# Reshaping a nanobody against bacterial thioredoxin

A tryptophan sits just before the two active-site cysteines of bacterial thioredoxin, offering a broad aromatic face to an approaching binder. Here that binder is a 125-residue nanobody. All structures are computed, and every gain or loss in binding is a prediction that no experiment has checked.

Target sequence: MVEVITEQNFDKVVMGADLPVLVDFYATWCGPCKQMAPVIEELSEDLEGKALFGKVNVDENINLAQRYKIMQVPTFLFVKDGKVMSRETGGISKEELAEELGVWL

Starting nanobody: QVQLVESGGGSVQAGGSLRLSCAASGKVSLINVFGWFRQAPGKEREGVAALIRRDGSTYYADSVKGRFTVSLDNAKNTVYLQMNSLKPEDTALYYCAASIFWSGDLLSPDQYSYWGQGTQVTVSA

A model of the two together, with the target as the first chain:
Amino acid sequence: MVEVITEQNFDKVVMGADLPVLVDFYATWCGPCKQMAPVIEELSEDLEGKALFGKVNVDENINLAQRYKIMQVPTFLFVKDGKVMSRETGGISKEELAEELGVWL
Amino acid sequence: QVQLVESGGGSVQAGGSLRLSCAASGKVSLINVFGWFRQAPGKEREGVAALIRRDGSTYYADSVKGRFTVSLDNAKNTVYLQMNSLKPEDTALYYCAASIFWSGDLLSPDQYSYWGQGTQVTVSA
């Protein structure tokens, strides 16, 4: 449901996707990131077939994180048709994430 | 590949001042956050001050607010900790730390990837 994204598959899985994609940039030491993980998983199940979900470990993908100027974690990128439509930094509610994705549904 | 070297430690009487320096070298352009930490013998390492490079925002432990100031000279890639009104309880080994990424608690050591070897500060009564 939430795909592991790396520098190697980002362009294919995220930028080349036919559905809107939410990308969760996180770190394993990040408390708010850990709290958001089950929220993202639940949302990915609710929106199966309507949106795609991925996660990027920033410490393992520094170049990718820097390409999108990720500095604070968690950061959520909303991507549609190969373009970053918006971003949110910090923990946000499941409803807020769904609302931003819902613009494209 | 970031190296951090602290300097400026020493001995001072209570009420005195010291300025610590942390020279960063290597891939310094990657660094977005600098922090100062300290560890007294037998105690846990604790966060003292942090600075976010992009906007210059600073954060301080309650025990040092109003007495310590963190700053950055981007041209020299050097972070400073100005320590005023020093107290015996400020005695510790002081560490410079740096990170590419950060979360809400900038005084937590867990999020820092690069560390110096430390410089001793001793404050006598």
């Amino acid at each position: 449901m939430v795909e592991v994204i790396t520098e190697q598959n980002f362009d294919k899985v995220v930028m080349g996707a036919d559905l809107p994609v939410l990308v969760d940039f996180y770190a394993t030491w990040c408390g708010p990131c850990k709290q958001m993980a089950p929220v993202i998983e639940e949302l990915s199940e609710d929106l199966e077939g309507k949106a795609l979900f991925g996660k990027v470990n920033v410490d393992e993908n520094i170049n990718l994180a820097q390409r999108y100027k990720i500095m604070q974690v968690p950061t959520f990128l909303f991507v549609k048709d190969g373009k970053v439509m918006s971003r949110e930094t910090g923990g946000i509610s499941k409803e807020e994430l769904a609302e931003e994705l819902g613009v494209w549904l | 590949q970031v190296q951090l070297v602290e300097s400026g430690g020493g001995s001072v009487q209570a009420g005195g001042s010291l300025r610590l320096s942390c020279a960063a070298s290597g891939k310094v352009s990657l660094i977005n956050v600098f922090g100062w930490f300290r560890q007294a013998p037998g105690k846990e390492r604790e966060g003292v001050a942090a600075l976010i490079r992009r906007d210059g925002s600073t954060y301080y432990a309650d025990s040092v607010k109003g007495r310590f100031t963190v700053s950055l000279d981007n041209a020299k890639n050097t972070v400073y900790l100005q320590m005023n009104s020093l107290k015996p309880e400020d005695t510790a080994l002081y560490y410079c730390a740096a990170s590419i990424f950060w979360s809400g608690d900038l005084l937590s050591p867990d999020q820092y990837s690069y560390w110096g070897q430390g410089t001793q500060v001793t404050v006598s009564a």

Residues are numbered sequentially along each chain. Every mutation is in the nanobody, and each mutant is compared with the working design, the best so far.

## The target's Trp29 and the nonpolar patch beside it

The first mutant has methionine in place of Gln111, a CDR3 residue resting against the target's Trp29. It comes out level in the prediction and is not kept. Methionine meets the same ring, so a less polar side chain seems to add little.

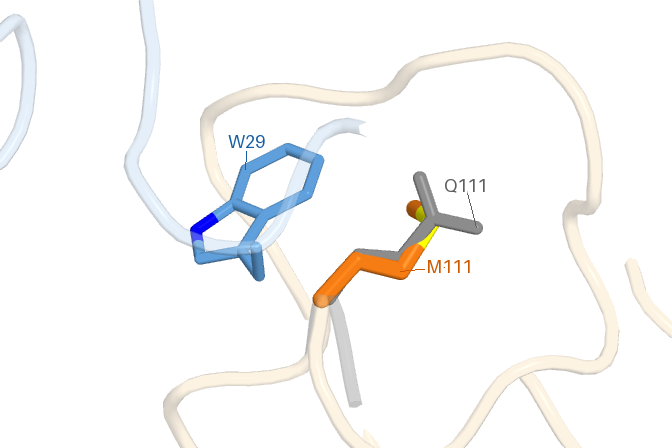
Methionine in place of Gln111 beside Trp29, with the old side chain gray, the new one orange and target residues blue. These views use one predicted model apiece and draw its polar contacts as dashes; the description keeps to bonds found in a majority of the models.

Next come serine in place of Arg54, a CDR2 residue touching the target's Met71, and isoleucine in place of Phe101, whose ring in CDR3 nestles among the target's Trp29, Val58, Ile62, Ala65, Ile70 and Met71. The prediction puts this mutant far behind. It has no reliable placement on the target; losing so well surrounded a ring is a plausible cause, though either mutation could contribute.

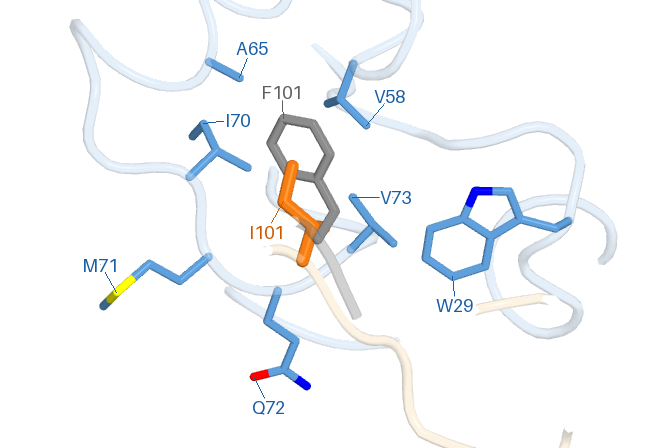
Isoleucine in place of Phe101, with the target's Trp29, Ile70, Met71 and nearby residues.

Valine in place of Leu30 in CDR1 is paired with asparagine in place of Asp110 in CDR3. The old residues only graze the target's Gln66 and Trp29, respectively. Predicted binding hardly moves, and neither mutation is kept. Both contacts stay faint, as suits positions on the rim.

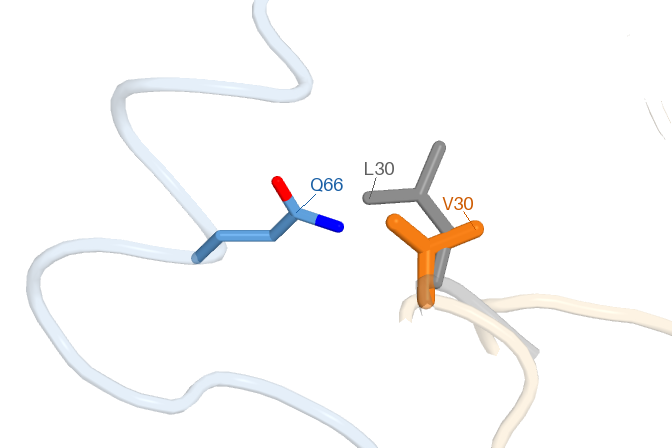
Valine in place of Leu30, near the target's Gln66.

Tryptophan in place of Phe101 puts a larger ring into the nonpolar patch that phenylalanine fills. This mutant comes out far behind in the prediction. The model cannot settle on a complex, which suggests too little room for the double ring.

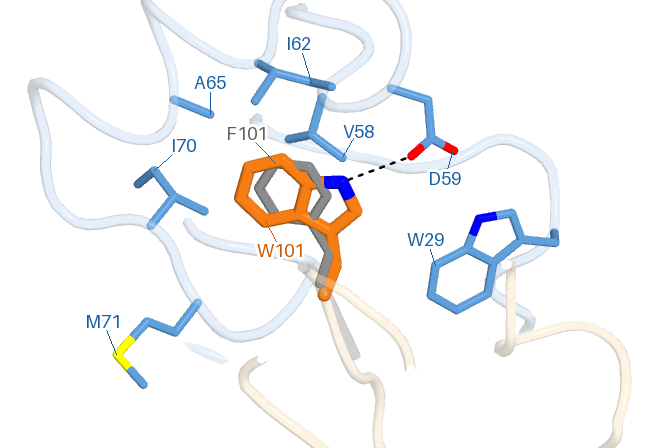
Tryptophan in place of Phe101, with the target's Trp29, Val58, Ile62 and their neighbours.

## CDR3 along the target's active site and Met71–Val73 loop

Arginine in place of Ser103 replaces a small residue that touches the target's Cys30 and hydrogen-bonds to the backbone of its Val73. The result falls far behind in the prediction. No dependable binding mode emerges, perhaps because a long, charged side chain cannot fit so close to the target.

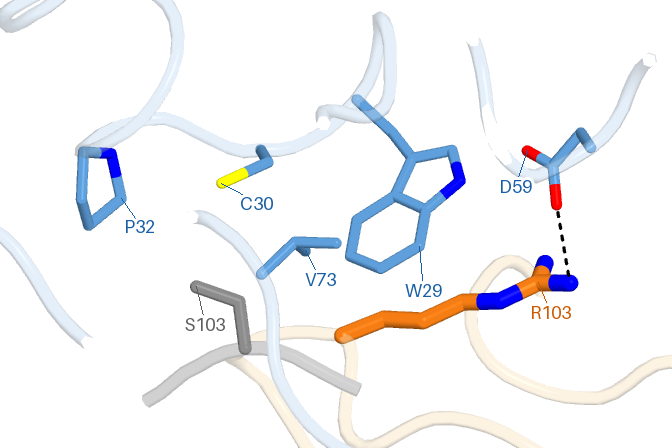
Arginine in place of Ser103, with the target's Trp29, Cys30, Pro32, Asp59 and Val73.

The next mutant has glycine in place of that same Ser103, glutamate in place of Gly104, which has no lasting target contact, and glutamate in place of Asp110, at the edge of the target's Trp29. It comes out ahead in the prediction and becomes the working design. Gly103 only brushes the target's Trp29 and Val73, Glu104 reaches its Pro32, and Glu110 remains marginal. Glycine may let the loop settle while its neighbour adds contact, but the credit cannot be divided.

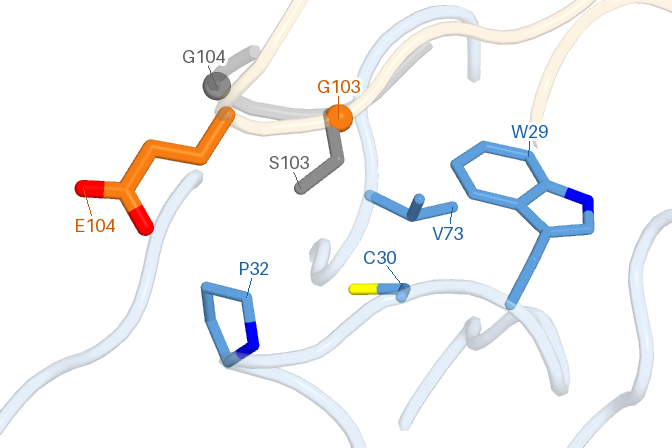
Glycine in place of Ser103 and glutamate in place of Gly104, with the target's Trp29, Cys30, Pro32 and Val73.

Valine in place of Asn32 in CDR1, leucine in place of Ile100 and valine in place of Glu104 alter residues touching the target's Met71, Ile62 and Pro32, respectively. Together they land far behind in the prediction. The placement becomes uncertain, leaving no contacts to show which mutation is responsible.

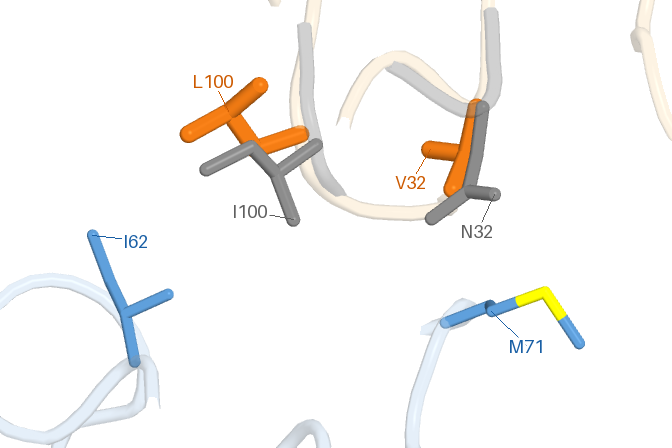
Leucine in place of Ile100 and valine in place of Asn32, laid onto the earlier design's pose beside the target's Ile62 and Met71.

Lysine in place of Asn32, against the target's Met71, comes with asparagine in place of Gly103, close to the target's Trp29 and Val73. The prediction leaves this pair far behind, without a trustworthy complex. Crowding at 103 would fit the arginine result, but lysine may also be at fault.

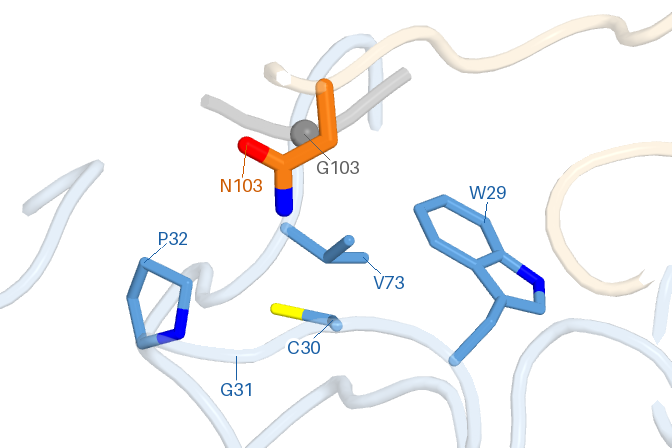
Asparagine in place of Gly103, with the target's Trp29 through Pro32 and Val73.

Tyrosine in place of Trp102 changes a residue that lies against the target's Met71 and Gln72 and forms backbone-to-backbone hydrogen bonds with its Met71 and Val73. This mutant moves ahead in the prediction and is carried forward. All those contacts persist, so they do not explain the gain; the smaller ring may simply sit more comfortably.

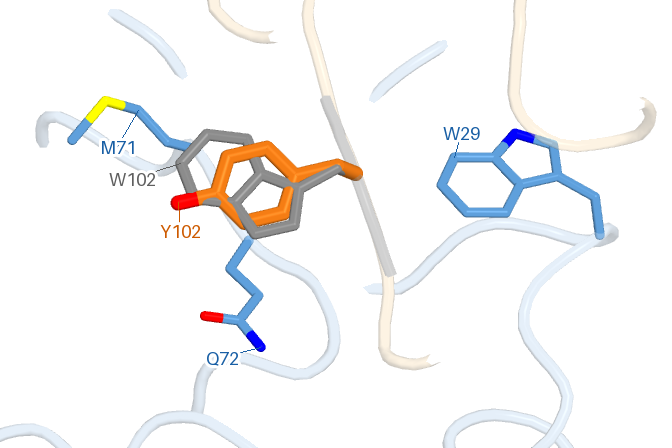
Tyrosine in place of Trp102, with the target's Trp29, Met71 and Gln72.

## The nonpolar patch and its rim

Valine in place of Leu30, at the fringe of the target's Gln66, now accompanies histidine in place of Asn32, beside the target's Met71. The pair comes out behind in the prediction, although the contacts look unchanged. Valine appeared earlier in a neutral mutant, so suspicion falls on the bulkier histidine.

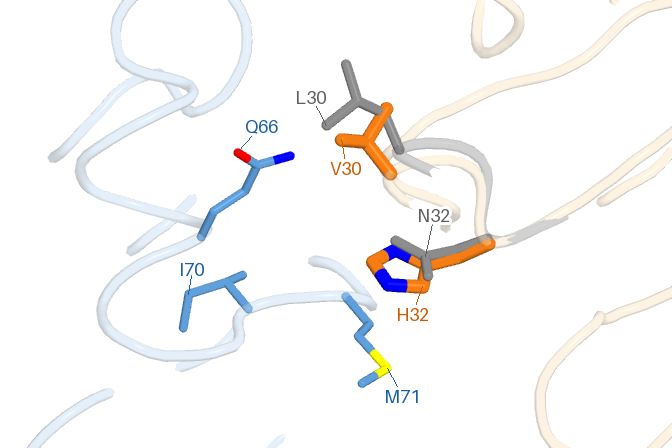
Histidine in place of Asn32 and valine in place of Leu30, with the target's Gln66, Ile70 and Met71.

Leucine in place of Phe101 trades the ring in the target's nonpolar patch for a branched side chain. In the prediction it trails far behind, with no convincing placement. Hydrophobicity alone seems insufficient here.

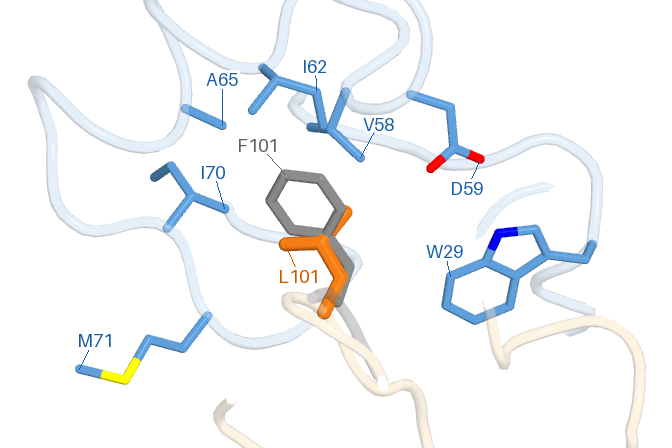
Leucine in place of Phe101, with the target's Trp29, Val58, Ile62 and surrounding residues.

Methionine in place of Gln111, against the target's Trp29, is tried on the current working design. The two finish about even in the prediction, and glutamine stays. Again, methionine only reproduces the existing contact.

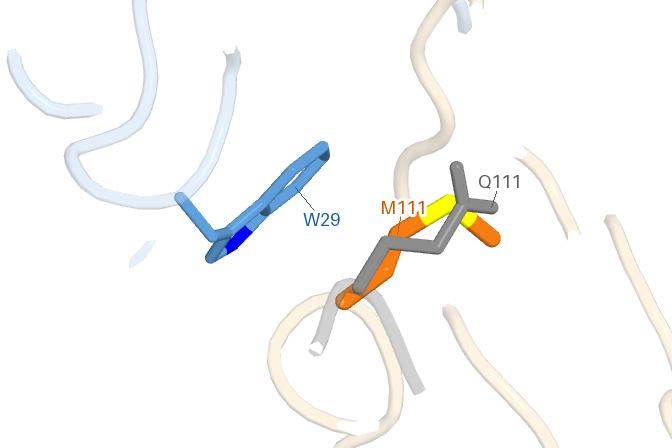
Methionine in place of Gln111, next to the target's Trp29.

Isoleucine in place of Phe101 now tests the ring's patch without a second mutation. It comes out far behind in the prediction. Isoleucine keeps the target's Trp29, Val58, Ile62 and Met71 and picks up Gln72 and Val73, but loses Ala65 and Ile70. It probably cannot reach across the patch as the flat ring does.

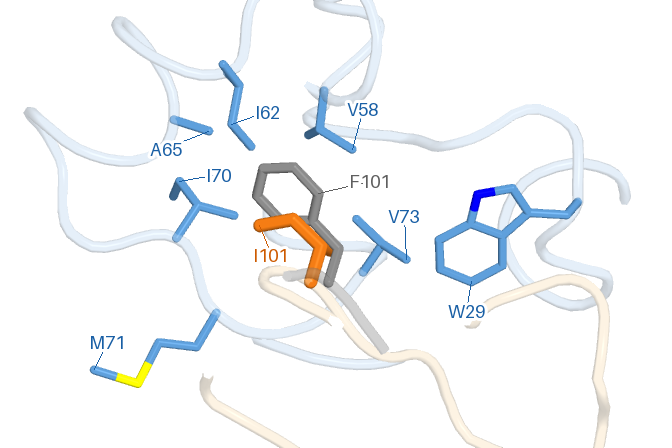
Isoleucine in place of Phe101, with the target's Trp29, Ile62, Ala65, Ile70 and nearby residues.

Lysine in place of Arg54, which touches the target's Met71, is combined with methionine in place of Glu110, which skims its Trp29. The prediction shows a near tie, and neither is retained. Lysine preserves its contact and methionine leans more fully on the tryptophan, apparently to little effect.

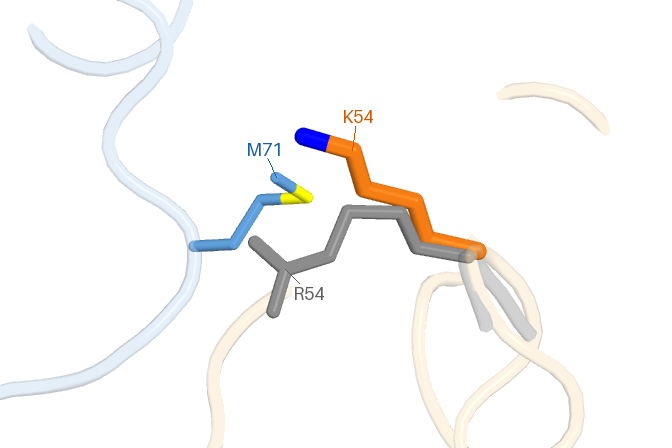
Lysine in place of Arg54, beside the target's Met71.

Tyrosine in place of Phe101 adds just a hydroxyl to the ring held among the target's nonpolar side chains. The mutant ends up far behind in the prediction. Tyrosine keeps most of those neighbours, but both it and the nanobody's Ile100 lose the target's Ile62. The hydroxyl likely nudges the loop out of a snug fit.

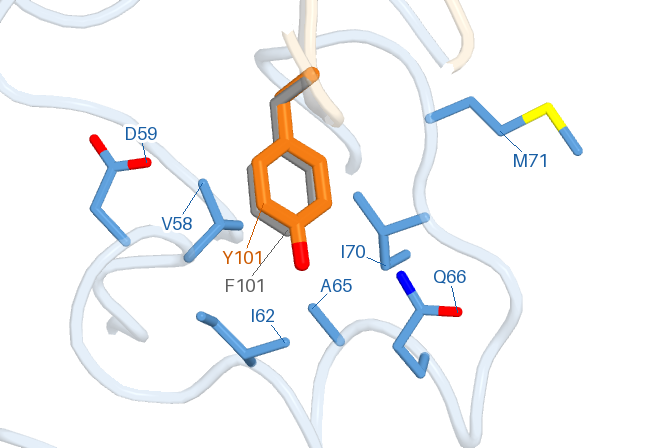
Tyrosine in place of Phe101, with the target's Val58, Asp59, Ile62 and adjoining residues.

## The edges near the target's Gln66, Pro32 and Trp29

Aspartate in place of Leu30, which scarcely reaches the target's Gln66, joins tryptophan in place of Glu104, which rests on its Pro32. This mutant comes out ahead in the prediction and becomes the working design. Asp30 hydrogen-bonds to the target's Gln66. Trp104 spreads over the target's Pro32, Gln72, Thr89 and Gly90 and hydrogen-bonds to the backbone of its Val73, while the backbone of the nanobody's Gly103 gains a hydrogen bond to the target's Gln72. Both the broader burial and the new polar bonds could help, and neither mutation is tested alone.

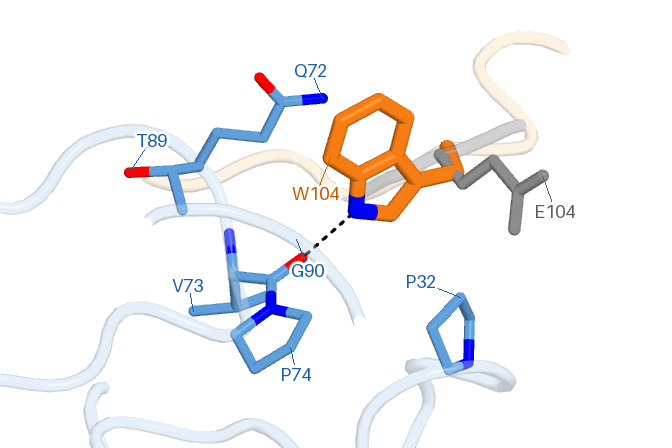
Tryptophan in place of Glu104, with the target's Pro32, Gln72, Val73, Pro74, Thr89 and Gly90.

Aspartate in place of Glu110 restores the starting residue at a position just brushing the target's Trp29. It is neither ahead nor behind in the prediction, so glutamate stays. The contact remains faint, and the nanobody's Ile100 newly touches the target's Gln66 without evident benefit.

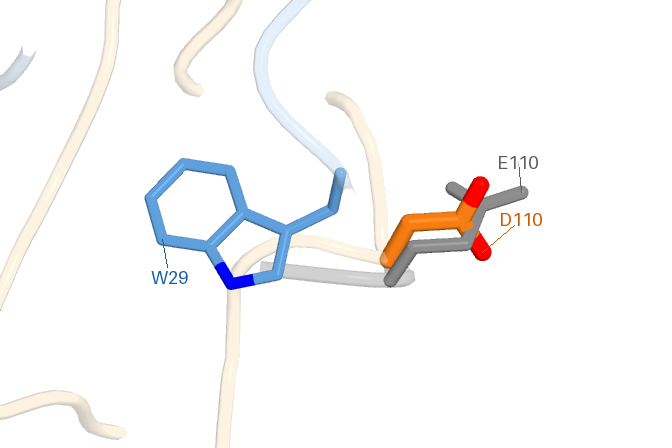
Aspartate in place of Glu110, near the target's Trp29.

## The whole interface

The best design carries Asp30, Tyr102, Gly103, Trp104 and Glu110. It comes out far ahead of the starting nanobody in the prediction, with a confidently modelled interface.

Final nanobody: QVQLVESGGGSVQAGGSLRLSCAASGKVSDINVFGWFRQAPGKEREGVAALIRRDGSTYYADSVKGRFTVSLDNAKNTVYLQMNSLKPEDTALYYCAASIFYGWDLLSPEQYSYWGQGTQVTVSA

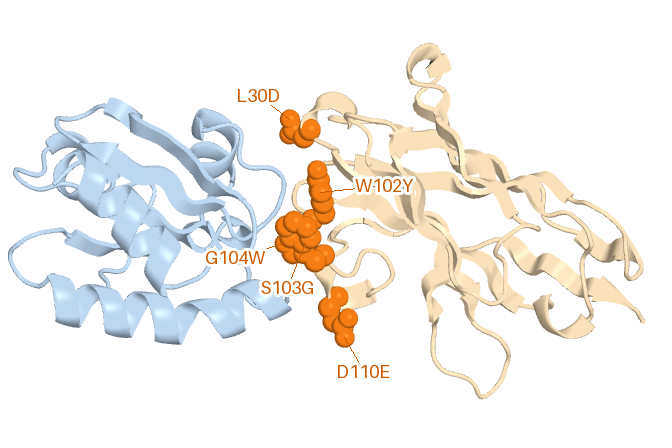
The final complex, with the target pale blue, the nanobody pale orange and side chains that differ from the start as orange spheres.

Against this thioredoxin, the predictions favor an interface carried by nanobody positions 101 to 104. Phenylalanine at 101 fills the patch beside the target's Trp29. Tyrosine is preferred to tryptophan at 102, where the backbone pairs with the target's Met71 and Val73. Position 103 appears to need a very small residue, and tryptophan at 104 can reach the target's Pro32, Thr89 and Gly90. Aspartate at 30 offers the target's Gln66 a polar partner, although the residues at 30, 103 and 104 are favored only as parts of combinations.

The predictions argue against larger, more polar or aliphatic replacements at 101 and against bulk at 103. More tentatively, they favor keeping Asn32, since every mutant that changes it falls behind. Positions 110 and 111 accept the side chains tried, with no predicted reward for making them more hydrophobic.